Point mutations in a minibinder against a bacterial nucleotidyltransferase domain

The target is a bacterial protein containing a polymerase beta nucleotidyltransferase domain, with the sequence: MRDVISRIPPRYRRDIKRAIKILKEEGCTEIFLFGSLVEGDIREDSDIDLAIRGCPPDKYFHILGKLLLELDHSVDLVNLDREDAFAKHLEREGSLVYVS

The starting binder has 80 residues: SNGFKRELETFEKKLLLKQLKDIRQFLKENVKSEEKDKLLAEAQEVIDEVDADINPDSKEKIMNIMAKLVMGLIEWKKQQ

The two are predicted to dock like this:
């Protein structure tokens, strides 16, 4: 777990720390990374792929807006609470890395 | 980059409208752009129409303007 995070470039790690702070302040209980940052295929324009649980559902777009405004990199935000086919696939076969 | 589109399709109209009001206000306070001002005015027109209960198919209008606002913010960020 810690070794995966240490392999992420510092510029992304700073944004991940900012994102965790914002998400926790907004009420999210669990935060995960997935996608290229955890799979090791990191490009200069890679998005930060975040999956979340426990956030107030009616705040999704406010949270997304705040992340896009305050982070240096673009963000893809996936809510896992819905437990639809996509969430189940991501949880079952995705490389979710718990970060807070 | 499509996580927000999944959410647009999932939310009930009332909750989506609440979030449209919230993100409109957030963008008004935090983003300075003439293109944003036009989108915010369009969003307010949709809000006013839905609050007046004029059009029963108004969820699609809310979804469309939410998508425009999110994509506009993404594009604005690329220009910074």
């Amino acid at each position: 777990m810690r070794d995966v995070i240490s392999r992420i470039p510092p510029r992304y790690r700073r944004d991940i720390k900012r994102a965790i702070k914002i998400l926790k302040e907004e009420g999210c209980t669990e935060i995960f990374l997935f996608g290229s940052l955890v799979e090791g295929d990191i490009r200069e324009d890679s998005d930060i792929d975040l999956a979340i649980r426990g956030c107030p559902p009616d705040k999704y777009f406010h949270i997304l807006g705040k992340l896009l405004l305050e982070l240096d990199h673009s963000v893809d935000l996936v809510n896992l609470d819905r437990e639809d086919a996509f969430a189940k696939h991501l949880e079952r076969e995705g490389s979710l890395v718990y970060v807070s | 980059s499509n996580g927000f589109k999944r959410e647009l399709e999932t939310f009930e109209k009332k909750l989506l409208l609440k979030q449209l009001k919230d993100i409109r206000q957030f963008l008004k306070e935090n983003v300075k752009s003439e293109e944003k001002d036009k989108l915010l005015a369009e969003a307010q027109e949709v809000i006013d129409e839905v609050d007046a209960d004029i059009n029963p198919d108004s969820k699609e209008k809310i979804m469309n303007i939410m998508a425009k606002l999110v994509m506009g913010l993404i594009e604005w960020k690329k220009q910074q």

The site centers on a target helix bearing Tyr60, Phe61, His62, Leu64, Gly65, Lys66, Leu68 and Leu69. Beside it lie a strand running from Asp76 to Asn79 and a patch formed by Arg82, Asp84 and Phe86. Binder helices 2 and 4 cover the target helix, while helix 1 reaches toward the strand and the patch. All structures and outcomes here come from computation, not experiment. Each design is compared with the working design, the best so far.

The first design, T10K, is predicted to be beneficial. In binder helix 1, Thr10 rests against target Arg82, whereas Lys10 makes a backbone hydrogen bond to Arg82 and lies against target Asp84. A positive side chain may suit this acidic neighbor. Binder Arg6 also moves away from the like charge of Arg82, although it and binder Phe4 each lose a hydrogen bond. T10K is carried forward.

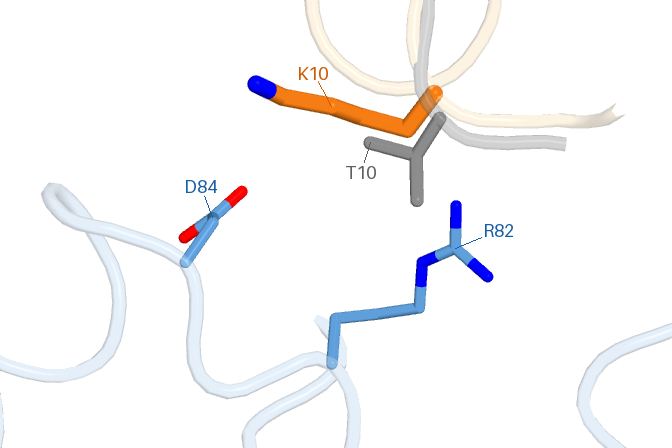
T10K beside target Arg82 and Asp84, with the old side chain gray, the new one orange and target residues blue. Only one of the repeated predictions is pictured each time, with dashes for its possible hydrogen bonds; the description keeps to bonds found in a majority of the models.

F26Y scores far below the working design. Phe26, in binder helix 2, lies across target His62, Gly65, Lys66 and Leu69, where the glycine leaves room for a ring. The added hydroxyl may be hard to accommodate there, but the variant cannot be placed reliably on the target.

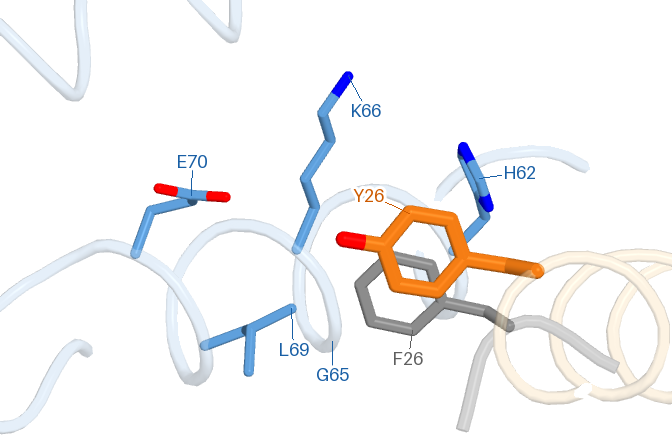
F26Y with target His62, Gly65, Lys66, Leu69 and Glu70.

L16E is predicted to be strongly deleterious. Leu16 of binder helix 2 is one of several nonpolar residues around target Phe61. Glutamate yields no dependable complex, plausibly because it puts a charge against that ring.

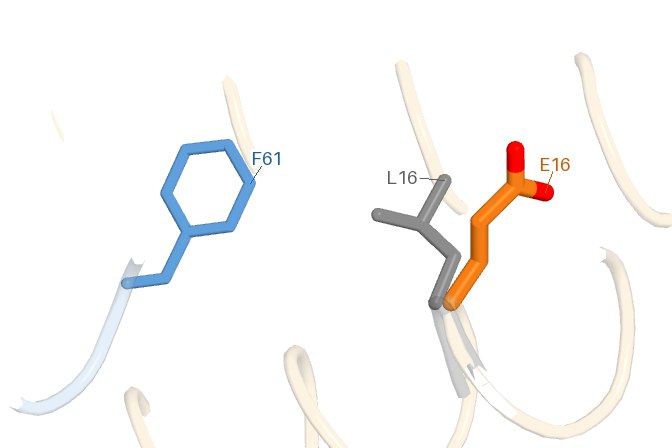
L16E, laid onto the working design's pose, near target Phe61.

By the score, R6E is far inferior. Arg6, in binder helix 1, leans on target Phe86, and the binding mode becomes uncertain without it. Glutamate is shorter, is less suited to an aromatic face and might be repelled by target Asp84.

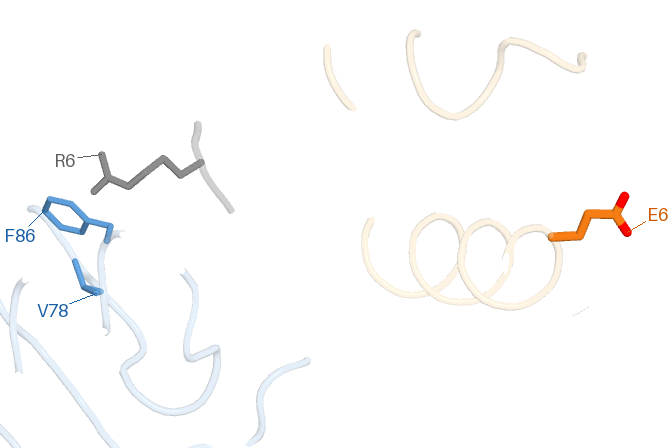
R6E, laid onto the working design's pose, with target Val78 and Phe86.

The prediction for F11A is that it is very harmful. Phe11, in the loop after binder helix 1, touches target Pro57, Tyr60, Phe61 and Arg82. The alanine variant has no convincing placement, perhaps because a methyl group gives up this packing and offers no polar interaction in return.

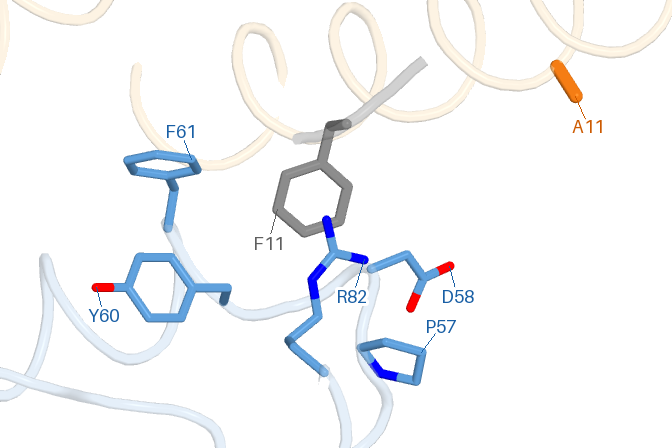
F11A, overlaid on the working design's pose, among target Pro57, Tyr60, Phe61 and Arg82.

E7I falls far below the working design. Glu7 in binder helix 1 lies against target Tyr60 and Phe61 and forms a salt bridge with Arg82. Isoleucine removes a like charge near target Asp84, but cannot form the bridge. That loss probably dominates, though the new contacts are too uncertain to read.

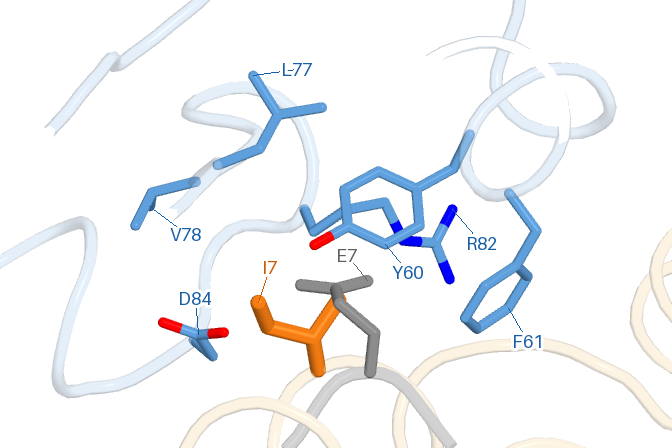
E7I with target Tyr60, Phe61, Arg82 and Asp84.

K77L is predicted to be highly deleterious. From binder helix 4, Lys77 touches target Leu69 and hydrogen-bonds to the backbone of Leu69 and Leu71, at the end of the target helix. A leucine side chain cannot donate such bonds, which may explain why no reliable complex emerges.

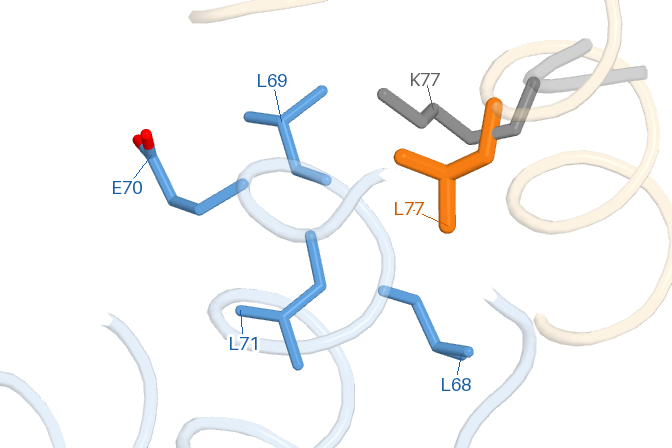
K77L, overlaid on the working design's pose, beside target Leu68, Leu69, Glu70 and Leu71.

K77R also scores far lower. Arginine keeps the charge and can donate hydrogen bonds, yet the binder's position is again unresolved. Its broad guanidinium group may fit the backbone carbonyls less well than the compact amine of lysine.

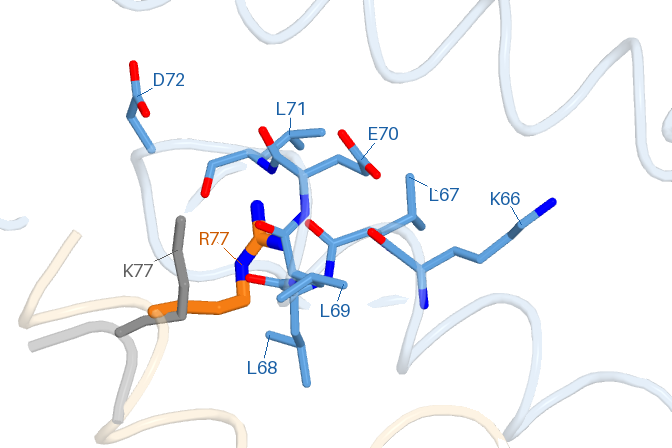
K77R, laid onto the working design's pose, with target Lys66 through Asp72.

S1E is predicted to do considerable harm. Ser1, at the binder's N-terminus, makes a backbone hydrogen bond to target Asp47. Glutamate could in principle keep that bond, so the contact alone does not explain the result. Repulsion from target Asp47 and Asp76 is possible, but there is no trustworthy model to check.

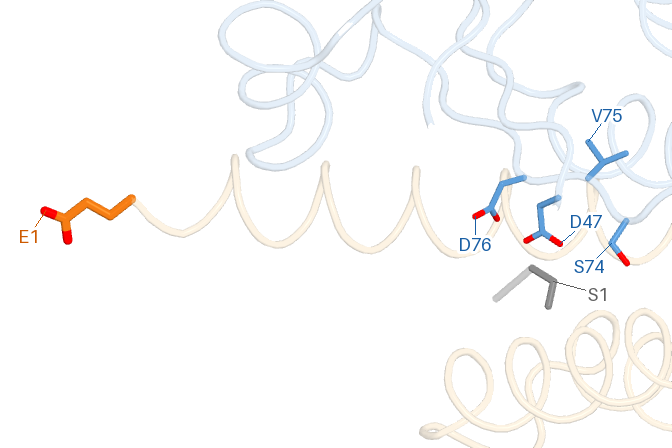
S1E, overlaid on the working design's pose, near target Asp47, Ser74, Val75 and Asp76.

F26R is far inferior by the score. The binder loses its ring over target Gly65 and Leu69 and finds no well-defined placement. A flexible, charged side chain is probably a poor cover for this surface.

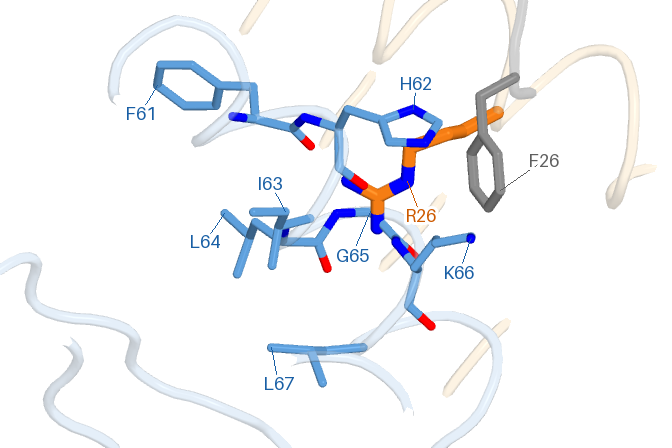
F26R, laid onto the working design's pose, with target Phe61 through Leu67.

F26E scores below the working design. Glu26 hydrogen-bonds to target His62 but gives up the ring's packing along the helix. Binder Lys18 also loses its salt bridge to target Asp58, and binder Ile23 and Leu73 lose contact with target Phe61 and Gly65, respectively. The new bond and some added packing by binder Phe4 and Phe11 apparently do not compensate.

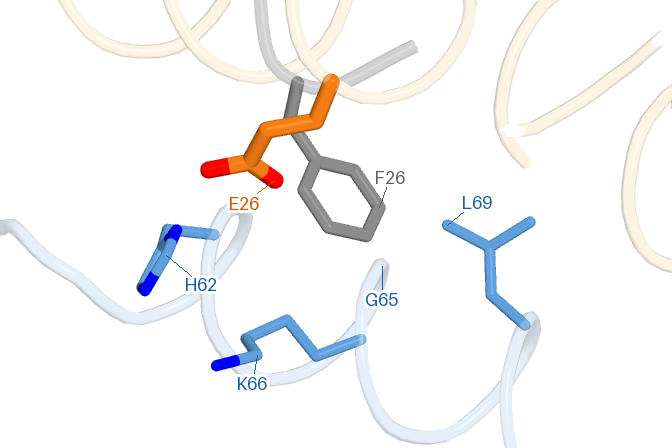
F26E with target His62, Gly65, Lys66 and Leu69.

F11T is predicted to be helpful. Thr11 trades the broad packing of phenylalanine for a hydrogen bond to target Arg82. In binder helix 1, Gly3 and Phe4 gain backbone hydrogen bonds to target Tyr60, and Arg6 bonds to the backbone of target Asn79. Binder Ser1 releases target Asp47, and Phe4 leaves target Phe61. Together with F11A, this suggests that a small residue serves here if it supplies a polar bond. The working design becomes T10K+F11T.

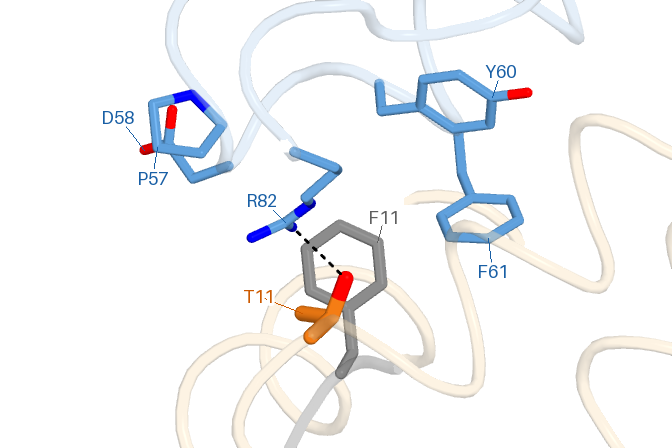
F11T with target Pro57, Asp58, Tyr60, Phe61 and Arg82.

F4L scores far below this working design. Binder Phe4 sits against target Tyr60 and Leu64, and leucine leaves the complex poorly defined. Hydrophobicity alone seems insufficient, and the ring's size or flatness may matter.

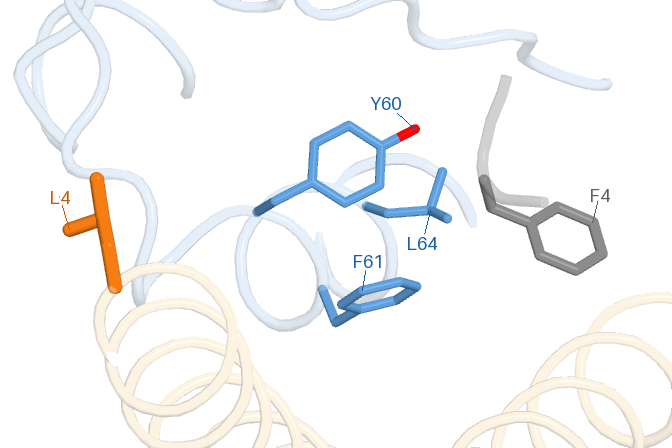
F4L, overlaid on the working design's pose, with target Tyr60, Phe61 and Leu64.

F26L is predicted to be strongly harmful. No reliable placement results, and the branched leucine probably cannot span target His62 to Leu69 as the ring does. Tyrosine, arginine and glutamate also score lower, pointing to a preference for a flat, wholly nonpolar side chain.

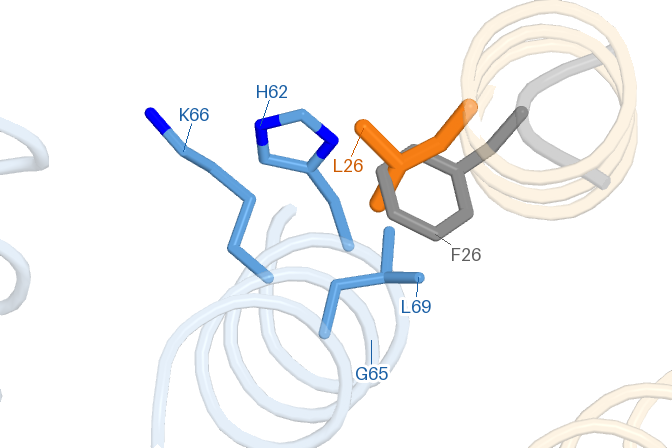
F26L against target His62, Gly65, Lys66 and Leu69.

K77L, now made in the T10K+F11T background, is again far inferior by the score. Here binder Lys77 touches target Asp72 and still bonds to the backbone of Leu69 and Leu71. Leucine once more leaves the binding mode uncertain, consistent with those bonds mattering in both backgrounds.

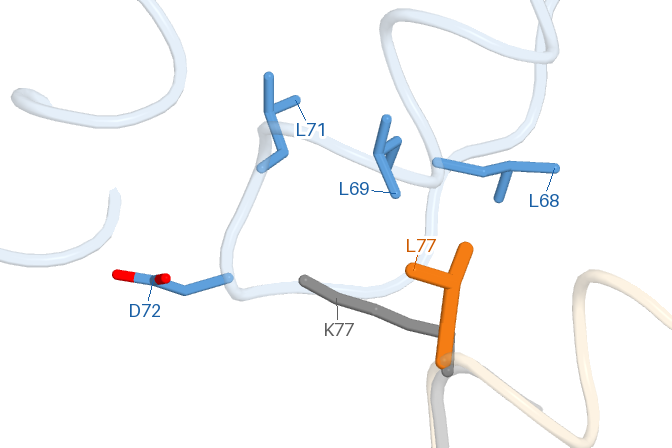
K77L, laid onto the working design's pose, beside target Leu68, Leu69, Leu71 and Asp72.

K36M scores above the working design and is kept. Position 36, in binder helix 3, makes no persistent target contact as either lysine or methionine. The only interface change is that binder Glu7 stops packing against target Asn79, so the contacts do not explain the gain.

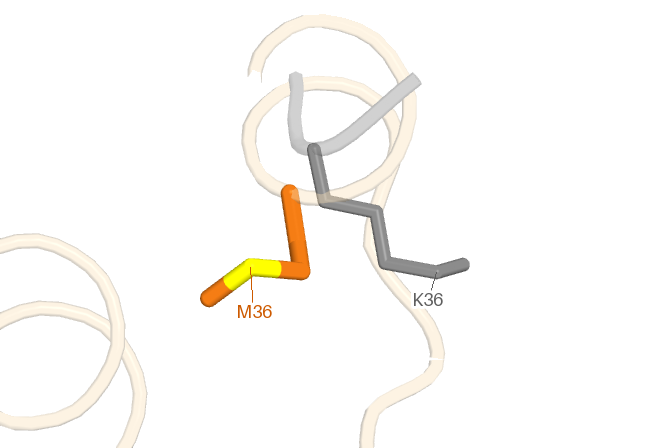
K36M, with no target residue close enough to be drawn.

The best design is T10K+F11T+K36M, which scores far above the start and has a confidently predicted interface. Its sequence is: SNGFKRELEKTEKKLLLKQLKDIRQFLKENVKSEEMDKLLAEAQEVIDEVDADINPDSKEKIMNIMAKLVMGLIEWKKQQ

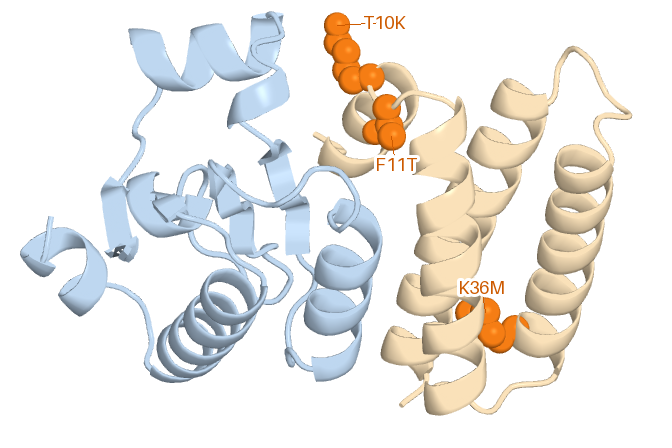
The final complex, with the target pale blue, the binder pale orange and the side chains changed by T10K+F11T+K36M as orange spheres.

The predictions favor a binder that covers the target helix with nonpolar side chains. In the final model, binder Leu8, Leu16, Ile23, Met66 and Val70 surround target Phe61, while binder Leu73, Ile74 and Trp76 cover target Leu68 and Leu69, although of these only Leu16 is tested by mutation. Phenylalanine is preferred at binder position 4, against target Tyr60 and Leu64, and at position 26, over target Gly65.

Around this core, the predictions favor specific polar partners: binder Glu7, Lys10 and Thr11 for target Arg82, binder Arg6 for target Asp84 and Phe86, and binder Lys77 for the backbone at the end of the target helix. Away from the interface, methionine is preferred to lysine at binder position 36. The binder changes they disfavor are glutamate at 1, 6 or 16, leucine at 4, isoleucine at 7, alanine at 11, and every replacement tried at 26 or 77, including the seemingly conservative F26Y and K77R.